The target is a BrnT family toxin from Actinomycetes. The site is mostly a run of beta strands, mixing hydrophobic and charged side chains, with loops and helices at its margins.

Target sequence: MKERYRFDEASYDAIAGAGLHWTDVQDVLHGKPKVREHIGAVLRIAAQDRRHRWIAVSLIEEDVDNEFLVVSARLLDAAEIAGIERAFREGTKS

Starting antibody Fv: VH: QVQLVQSGAEVKKPGASVKVSCKASGYTSTYNIIHWVRQAPGQGLEWMGYIILEVGITKYHQNFKDRVTMTRDTSISTAYMELSRLRSDDTAVYYCARDDASSDDNIGFDYWGQGTTVTVSS VL: DIVMSQSPSSLSASVGDRVTITCKSSQSLLYDMLNKNALAWYQQKPGKSPKLLIYWASTRASGVPDRFSGSGSGTDFTLTISSLQPEDFATYYCQQIYKNFTFGQGTKLEIK

Predicted starting complex, target first:
Amino acid sequence: MKERYRFDEASYDAIAGAGLHWTDVQDVLHGKPKVREHIGAVLRIAAQDRRHRWIAVSLIEEDVDNEFLVVSARLLDAAEIAGIERAFREGTKS
Amino acid sequence: QVQLVQSGAEVKKPGASVKVSCKASGYTSTYNIIHWVRQAPGQGLEWMGYIILEVGITKYHQNFKDRVTMTRDTSISTAYMELSRLRSDDTAVYYCARDDASSDDNIGFDYWGQGTTVTVSS
Amino acid sequence: DIVMSQSPSSLSASVGDRVTITCKSSQSLLYDMLNKNALAWYQQKPGKSPKLLIYWASTRASGVPDRFSGSGSGTDFTLTISSLQPEDFATYYCQQIYKNFTFGQGTKLEIK
Repeated sequence: MKERYRFDEASYDAIAGAGLHWTDVQDVLHGKPKVREHIGAVLRIAAQDRRHRWIAVSLIEEDVDNEFLVVSARLLDAAEIAGIERAFREGTKS
Repeated sequence: QVQLVQSGAEVKKPGASVKVSCKASGYTSTYNIIHWVRQAPGQGLEWMGYIILEVGITKYHQNFKDRVTMTRDTSISTAYMELSRLRSDDTAVYYCARDDASSDDNIGFDYWGQGTTVTVSS
Repeated sequence: DIVMSQSPSSLSASVGDRVTITCKSSQSLLYDMLNKNALAWYQQKPGKSPKLLIYWASTRASGVPDRFSGSGSGTDFTLTISSLQPEDFATYYCQQIYKNFTFGQGTKLEIK
């Protein structure tokens, strides 16, 4: 399925407030390898940007098929990175 | 401090509709999910669906999908839940509850409205 | 839907007792990225709205006394009240927030 990612003014504000640029978020959304998990109403995607920083992006699924609104982004901490690396070592997440 | 204030009690006849309001105030989060939960007399909590206040995105539980409509008015920070084709077993207290979509730290319903009693009787 | 089953449906206890309530989900609630479980606990007193006690299975919400603790992972979860107080007599609900936000059927805690 083809996914589309939408940014609104609040999206850009939240990204900038986290010390990131929207192009860092685009790197994550189209990057590999990545982890994606649904957390309640929120989809989280984590991957590395082109500078190899692990960033998590939170998205809300919209009513339009396969369209997602970016709601926030942040750098992952060391514990979160360790958890992702453990998941990849075990081969239980794609 | 976040507050959710609901509209007053309703008495309805079978076949009618009811629209309950939930006014949200005191929040600083960018995206606030307003969930609707009902509780029939002497029974447990039943999740009905949600609306995201700022963008109007909705999700309904399958049991209510054909009869429920959730809307909002951003100018007054108010969410609405309308339940149509009421039956006697729709008699319940209807709650709104807030969930913060913008934060990783809060995934529970941290603030609840006071509840709105809807009685459906002939 | 993810089915949430609580046990027991009711129990009687005295002030000062240690009380344990269990909750089982029909599928794992573990988020691998966070290494956290999407499980919340609520307290509801008669005529009142539910109050959030625990989220992420084990994290106490703001203002919740230390005697309340949550534990468990995957499909099996426990709420423990270490020394029961008079104000703790209520109905307790678990809730999965992994998908579609369903609640357990509740556990009524009564004074003995």

Binder residues are marked HC (heavy chain) or LC (light chain), and unmarked residues belong to the target. Numbering is sequential along each chain. All structures and binding effects here are computed, not measured, and may be mistaken.

At the start, HC Y31, HC I52 and HC I57 gather around I60, while LC CDR1 follows the stretch from V35 to G40. Each design modifies the best one so far, the incumbent.

## Design 1: HC 102, LC 32 and LC 97

After S to A at HC position 102, D to N at LC position 32 and I to T at LC position 97, predicted affinity is higher. HC A102 meets V71 and forms a backbone hydrogen bond with S72, which serine only grazed. Both LC positions keep their backbone bonds, and LC N32 removes a negative charge beside E37. Reduced repulsion may help, but no mutation is tested alone. All three carry forward.

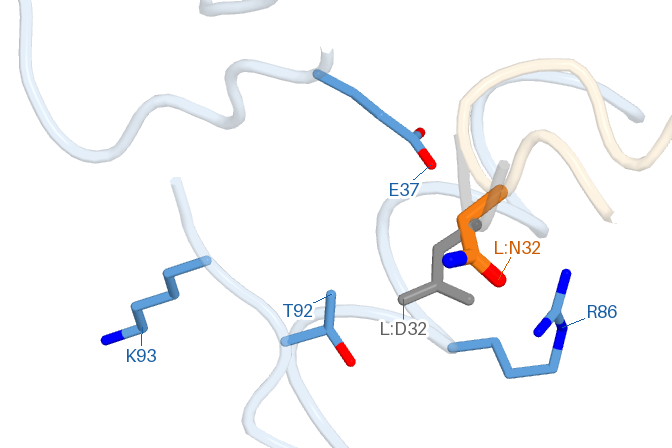
D to N at LC position 32 near E37 and K93, with the old side chain gray, the new orange and target residues blue. Only one of the repeated predictions is pictured each time, with dashes for its possible hydrogen bonds; the text follows the consensus of the predictions, so the two can differ.

## Design 2: HC 104

Due to D to L at HC position 104, the modelled interaction is reinforced. The aspartate, initially salt-bridged to R44 and R74, only brushes R44 in the incumbent. Leucine rests against I39, V42 and R44, suggesting that this spot rewards nonpolar contact. This becomes the incumbent.

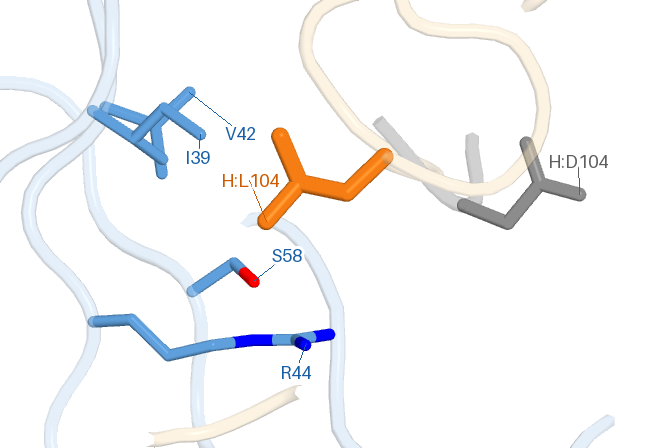
D to L at HC position 104, with I39, V42 and R44.

## Design 3: HC 31

Y to L at HC position 31 is expected to lower affinity. Leucine still touches I60 and V71, but loses tyrosine's contact with L69 and its hydrogen bond to D8. Hydrophobicity alone seems insufficient, and tyrosine stays.

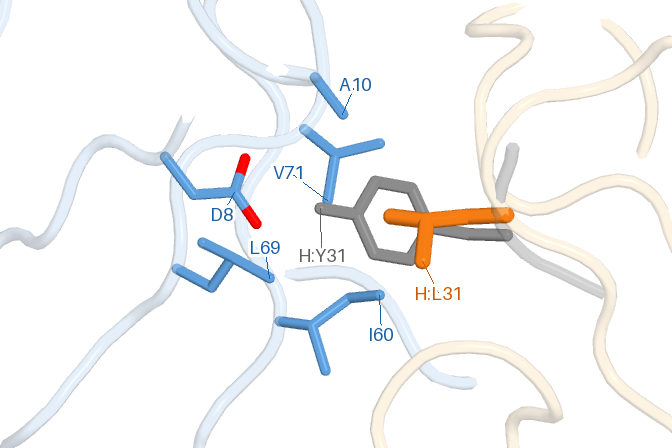
Y to L at HC position 31, with D8, I60, L69 and V71.

## Design 4: LC 32

The thing to know about N to R at LC position 32 is that it leaves the predicted interaction about the same. Arginine reaches T92 and preserves the backbone bond to E37. The incumbent stands.

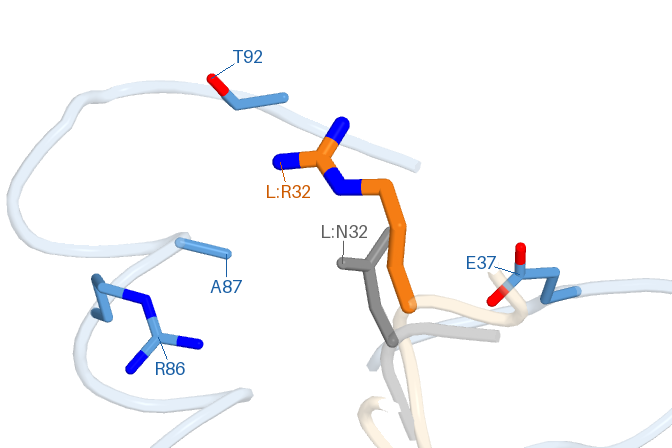
N to R at LC position 32, with E37 and T92.

## Design 5: HC 31

After Y to N at HC position 31, computed affinity is far lower. The small, polar asparagine retains only V71, giving up D8, L69 and the I60 contact that leucine managed to hold. Leaving this largely hydrophobic patch uncovered probably explains the cost, and the mutation is dropped.

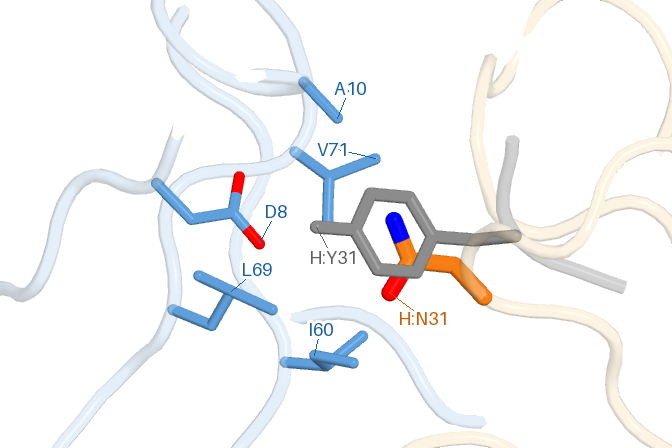
Y to N at HC position 31, with D8, I60, L69 and V71.

## Design 6: LC 34

With L to K at LC position 34, the modelled interaction is essentially undisturbed. Leucine leans on E80, whereas lysine forms a salt bridge with it but also approaches the positive R74. Attraction and repulsion may cancel. Leucine stays.

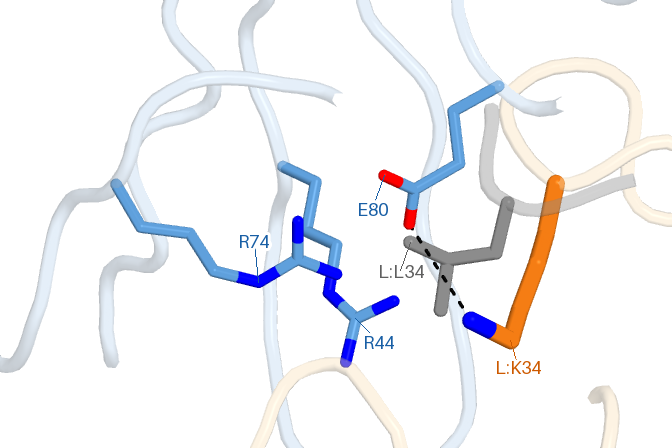
L to K at LC position 34, with R74 and E80.

## Design 7: LC 32

N to E at LC position 32 is expected to reduce affinity. Glutamate keeps the backbone bond to E37 and gains a salt bridge to K93, but hydrogen bonds from LC Y31 to E37 and LC N35 to R86 disappear. An acid may unsettle this loop near E37, and it is not kept.

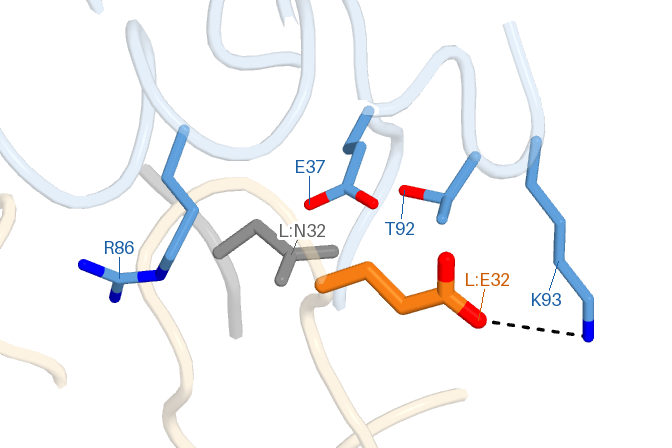
N to E at LC position 32, with E37, R86 and K93.

## Design 8: HC 50

The point about Y to H at HC position 50 is that it weakens the predicted interaction. Either ring touches A41, so the local contacts offer no clear explanation. Tyrosine remains.

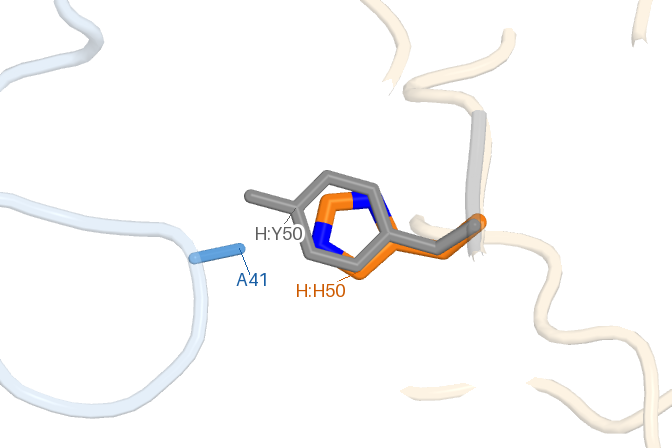
Y to H at HC position 50, with A41.

## Design 9: LC 31

After Y to H at LC position 31, predicted affinity is lower. Tyrosine lies against E37, I39 and R44. Histidine keeps only I39 of these, and its hydrogen bond goes to the backbone of H38 instead of E37. The smaller, more polar ring apparently covers this surface less well, and the incumbent holds.

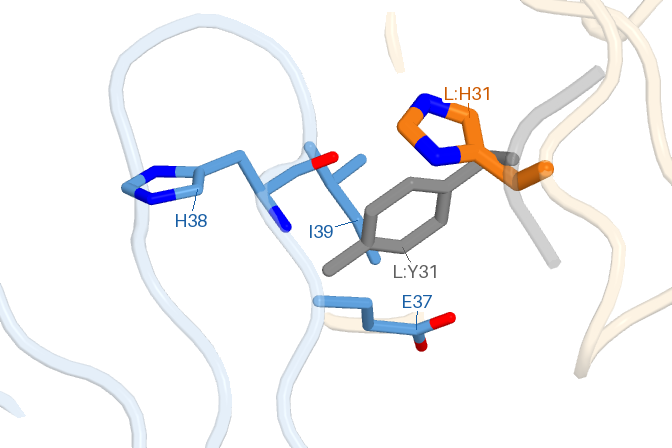
Y to H at LC position 31 near E37, H38 and I39, with the old binder laid onto the new pose.

## Design 10: HC 33, 55 and 104

Due to I to L at HC position 33, V to A at HC position 55 and L to E at HC position 104, the computed interaction is undermined. The first two positions hardly reach the target before or after. HC E104 trades leucine's packing for salt bridges to R44 and R74, while approaching the like-charged E80. That may be a poor exchange, though the mutations cannot be separated. None is kept.

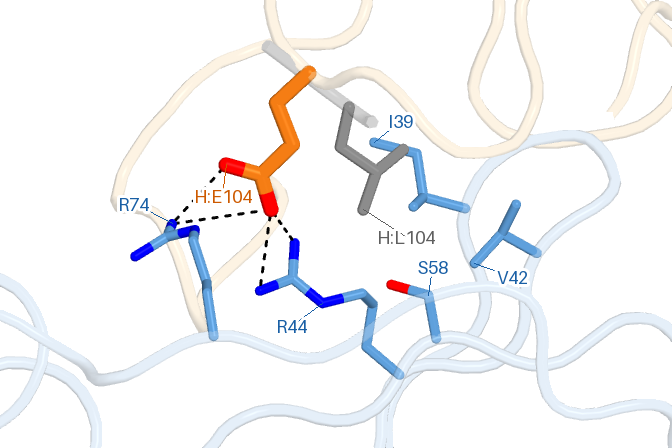
L to E at HC position 104, with I39, V42, R44 and R74.

## Design 11: LC 33

M to Q at LC position 33 is expected to lower affinity. Methionine nestles among V35, R36, R44, I45 and A46. Glutamine shifts toward I84 and A87, and LC positions 31 to 33 lose their hydrogen bonds to E37. A polar amide seems ill suited to this niche, and methionine stays.

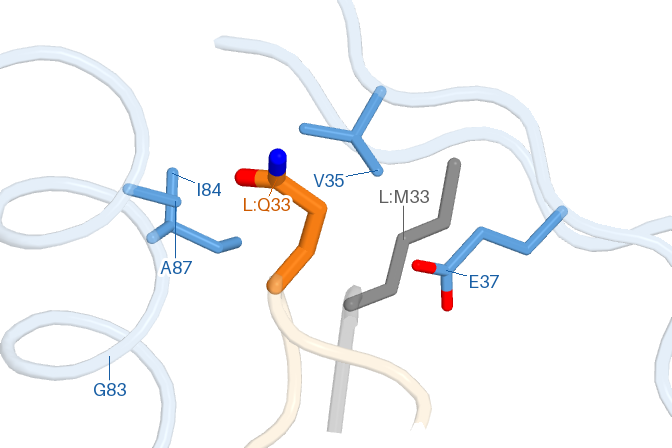
M to Q at LC position 33 near V35, E37, I84 and A87, with the old binder laid onto the new pose.

## Design 12: HC 50, HC 101 and LC 97

The thing to know about Y to G at HC position 50, A to Y at HC position 101 and T to A at LC position 97 is that together they greatly weaken the predicted interaction. Previously, HC Y50 touched A41 and the others only skimmed the target. The new complex cannot be placed reliably, so lost packing or crowding is only a guess. All three are discarded.

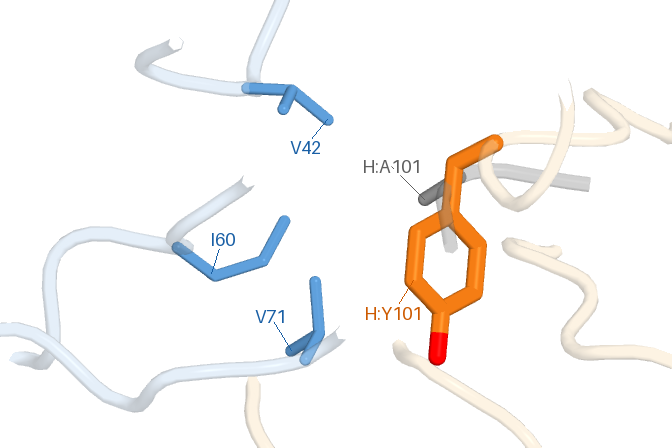
A to Y at HC position 101, with V42, I60 and V71.

## Design 13: HC 30, LC 31 and LC 35

After T to V at HC position 30, Y to H at LC position 31 and N to D at LC position 35, modelled affinity is lower. HC position 30 still only grazes A10, LC H31 loses R44, and LC D35 gives up the hydrogen bond to R86. Histidine was unfavorable alone, so it plausibly contributes. The incumbent is unchanged.

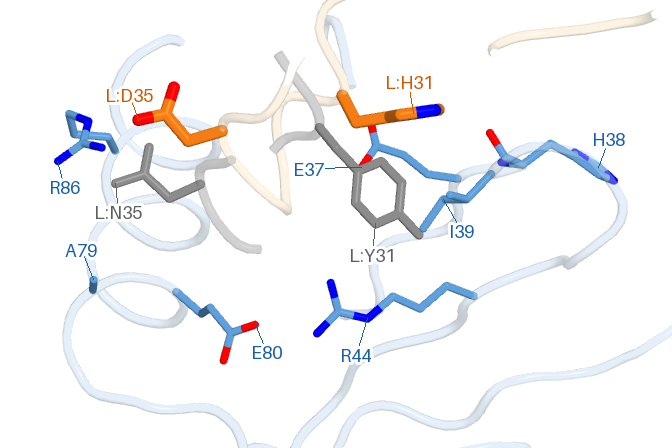
Y to H at LC position 31 and N to D at LC position 35, with E37, I39, R44 and R86.

## Design 14: LC 32

Due to N to I at LC position 32, the predicted interaction is undermined. Isoleucine keeps the backbone bond to E37 and touches A87, but neighboring LC Y31 loses its R44 contact and E37 hydrogen bond. The branched side chain may shift the loop. Asparagine remains.

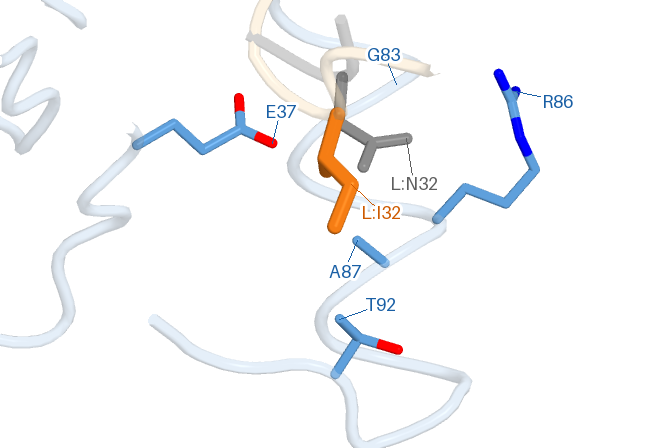
N to I at LC position 32, with E37 and A87.

## Design 15: HC 52

I to E at HC position 52 is expected to lower affinity sharply. Both residues touch I60, but glutamate presses a charge against a hydrophobic side chain, probably paying to shed water. Farther away, LC Y31 and LC Y98 lose hydrogen bonds to E37. Isoleucine stays.

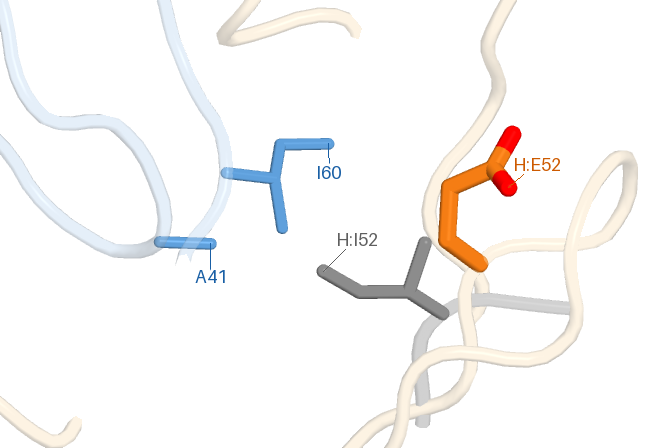
I to E at HC position 52, with A41 and I60.

## Design 16: LC 34

What matters about L to V at LC position 34 is that it weakens the computed interaction. Valine scarcely reaches E80, which both leucine and lysine engage, so length may count here. The mutation is dropped.

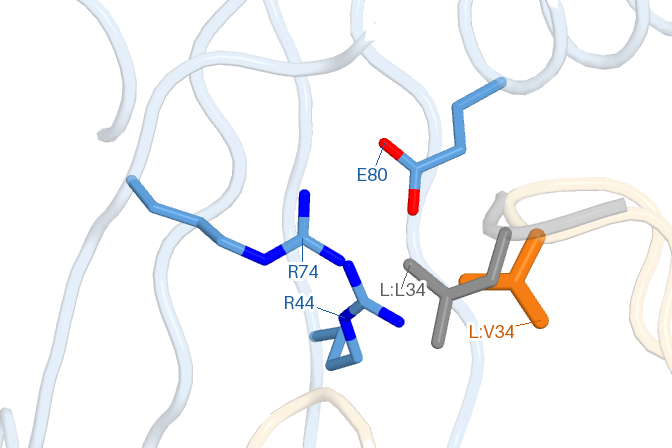
L to V at LC position 34, with R44, R74 and E80.

## Design 17: LC 31

After Y to F at LC position 31, predicted affinity is higher. Phenylalanine gives up the hydrogen bond to the E37 backbone but still covers E37, I39 and R44. Meanwhile, HC L104 trades V42 for A73, R74 and a backbone bond to R44. Together with the histidine result, this suggests that a nonpolar ring matters more here than hydrogen bonding. The mutation is kept.

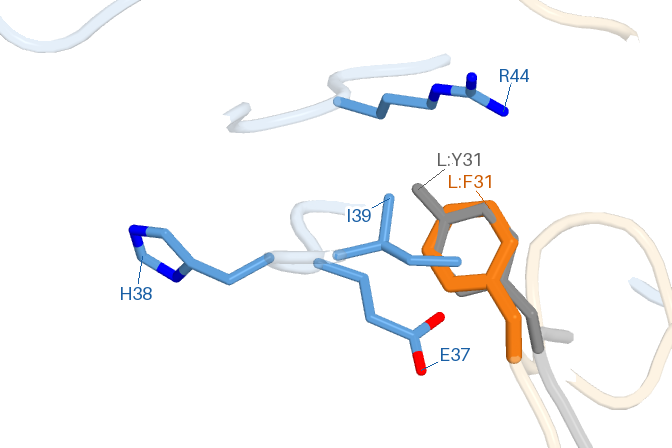
Y to F at LC position 31, with E37, I39 and R44.

## What the target wants

Design 17 is the best overall, carrying HC A102, HC L104, LC F31, LC N32 and LC T97. It is predicted to be far better than the start, with moderate confidence in the modelled interface.

Final sequence: VH: QVQLVQSGAEVKKPGASVKVSCKASGYTSTYNIIHWVRQAPGQGLEWMGYIILEVGITKYHQNFKDRVTMTRDTSISTAYMELSRLRSDDTAVYYCARDDAASLDNIGFDYWGQGTTVTVSS VL: DIVMSQSPSSLSASVGDRVTITCKSSQSLLFNMLNKNALAWYQQKPGKSPKLLIYWASTRASGVPDRFSGSGSGTDFTLTISSLQPEDFATYYCQQTYKNFTFGQGTKLEIK

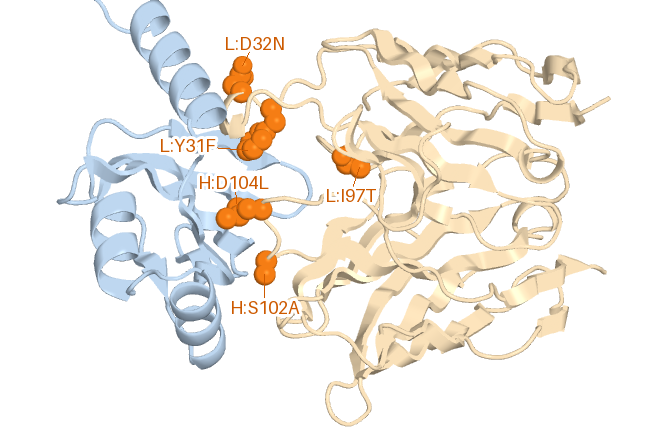
The final complex, with the target pale blue, the binder pale orange and side chains that differ from the start as orange spheres.

Around I60, the predictions favor hydrophobic cover: a tyrosine at HC 31 that also reaches D8, and a nonpolar residue at HC 52. They prefer tyrosine to histidine at HC 50, beside A41. Around I39 and R44, they favor leucine at HC 104, phenylalanine at LC 31 and methionine at LC 33, with the LC loop's backbone bonded to E37. Asparagine or arginine suits LC 32, and LC 34 appears to need enough length to reach E80.

They argue against shrinking HC Y31, putting histidine at LC 31 or glutamine at LC 33, and placing isoleucine at LC 32. Acids at HC 52, HC 104 and LC 32 are also disfavored: in these models, gaining a salt bridge does not by itself make a better design.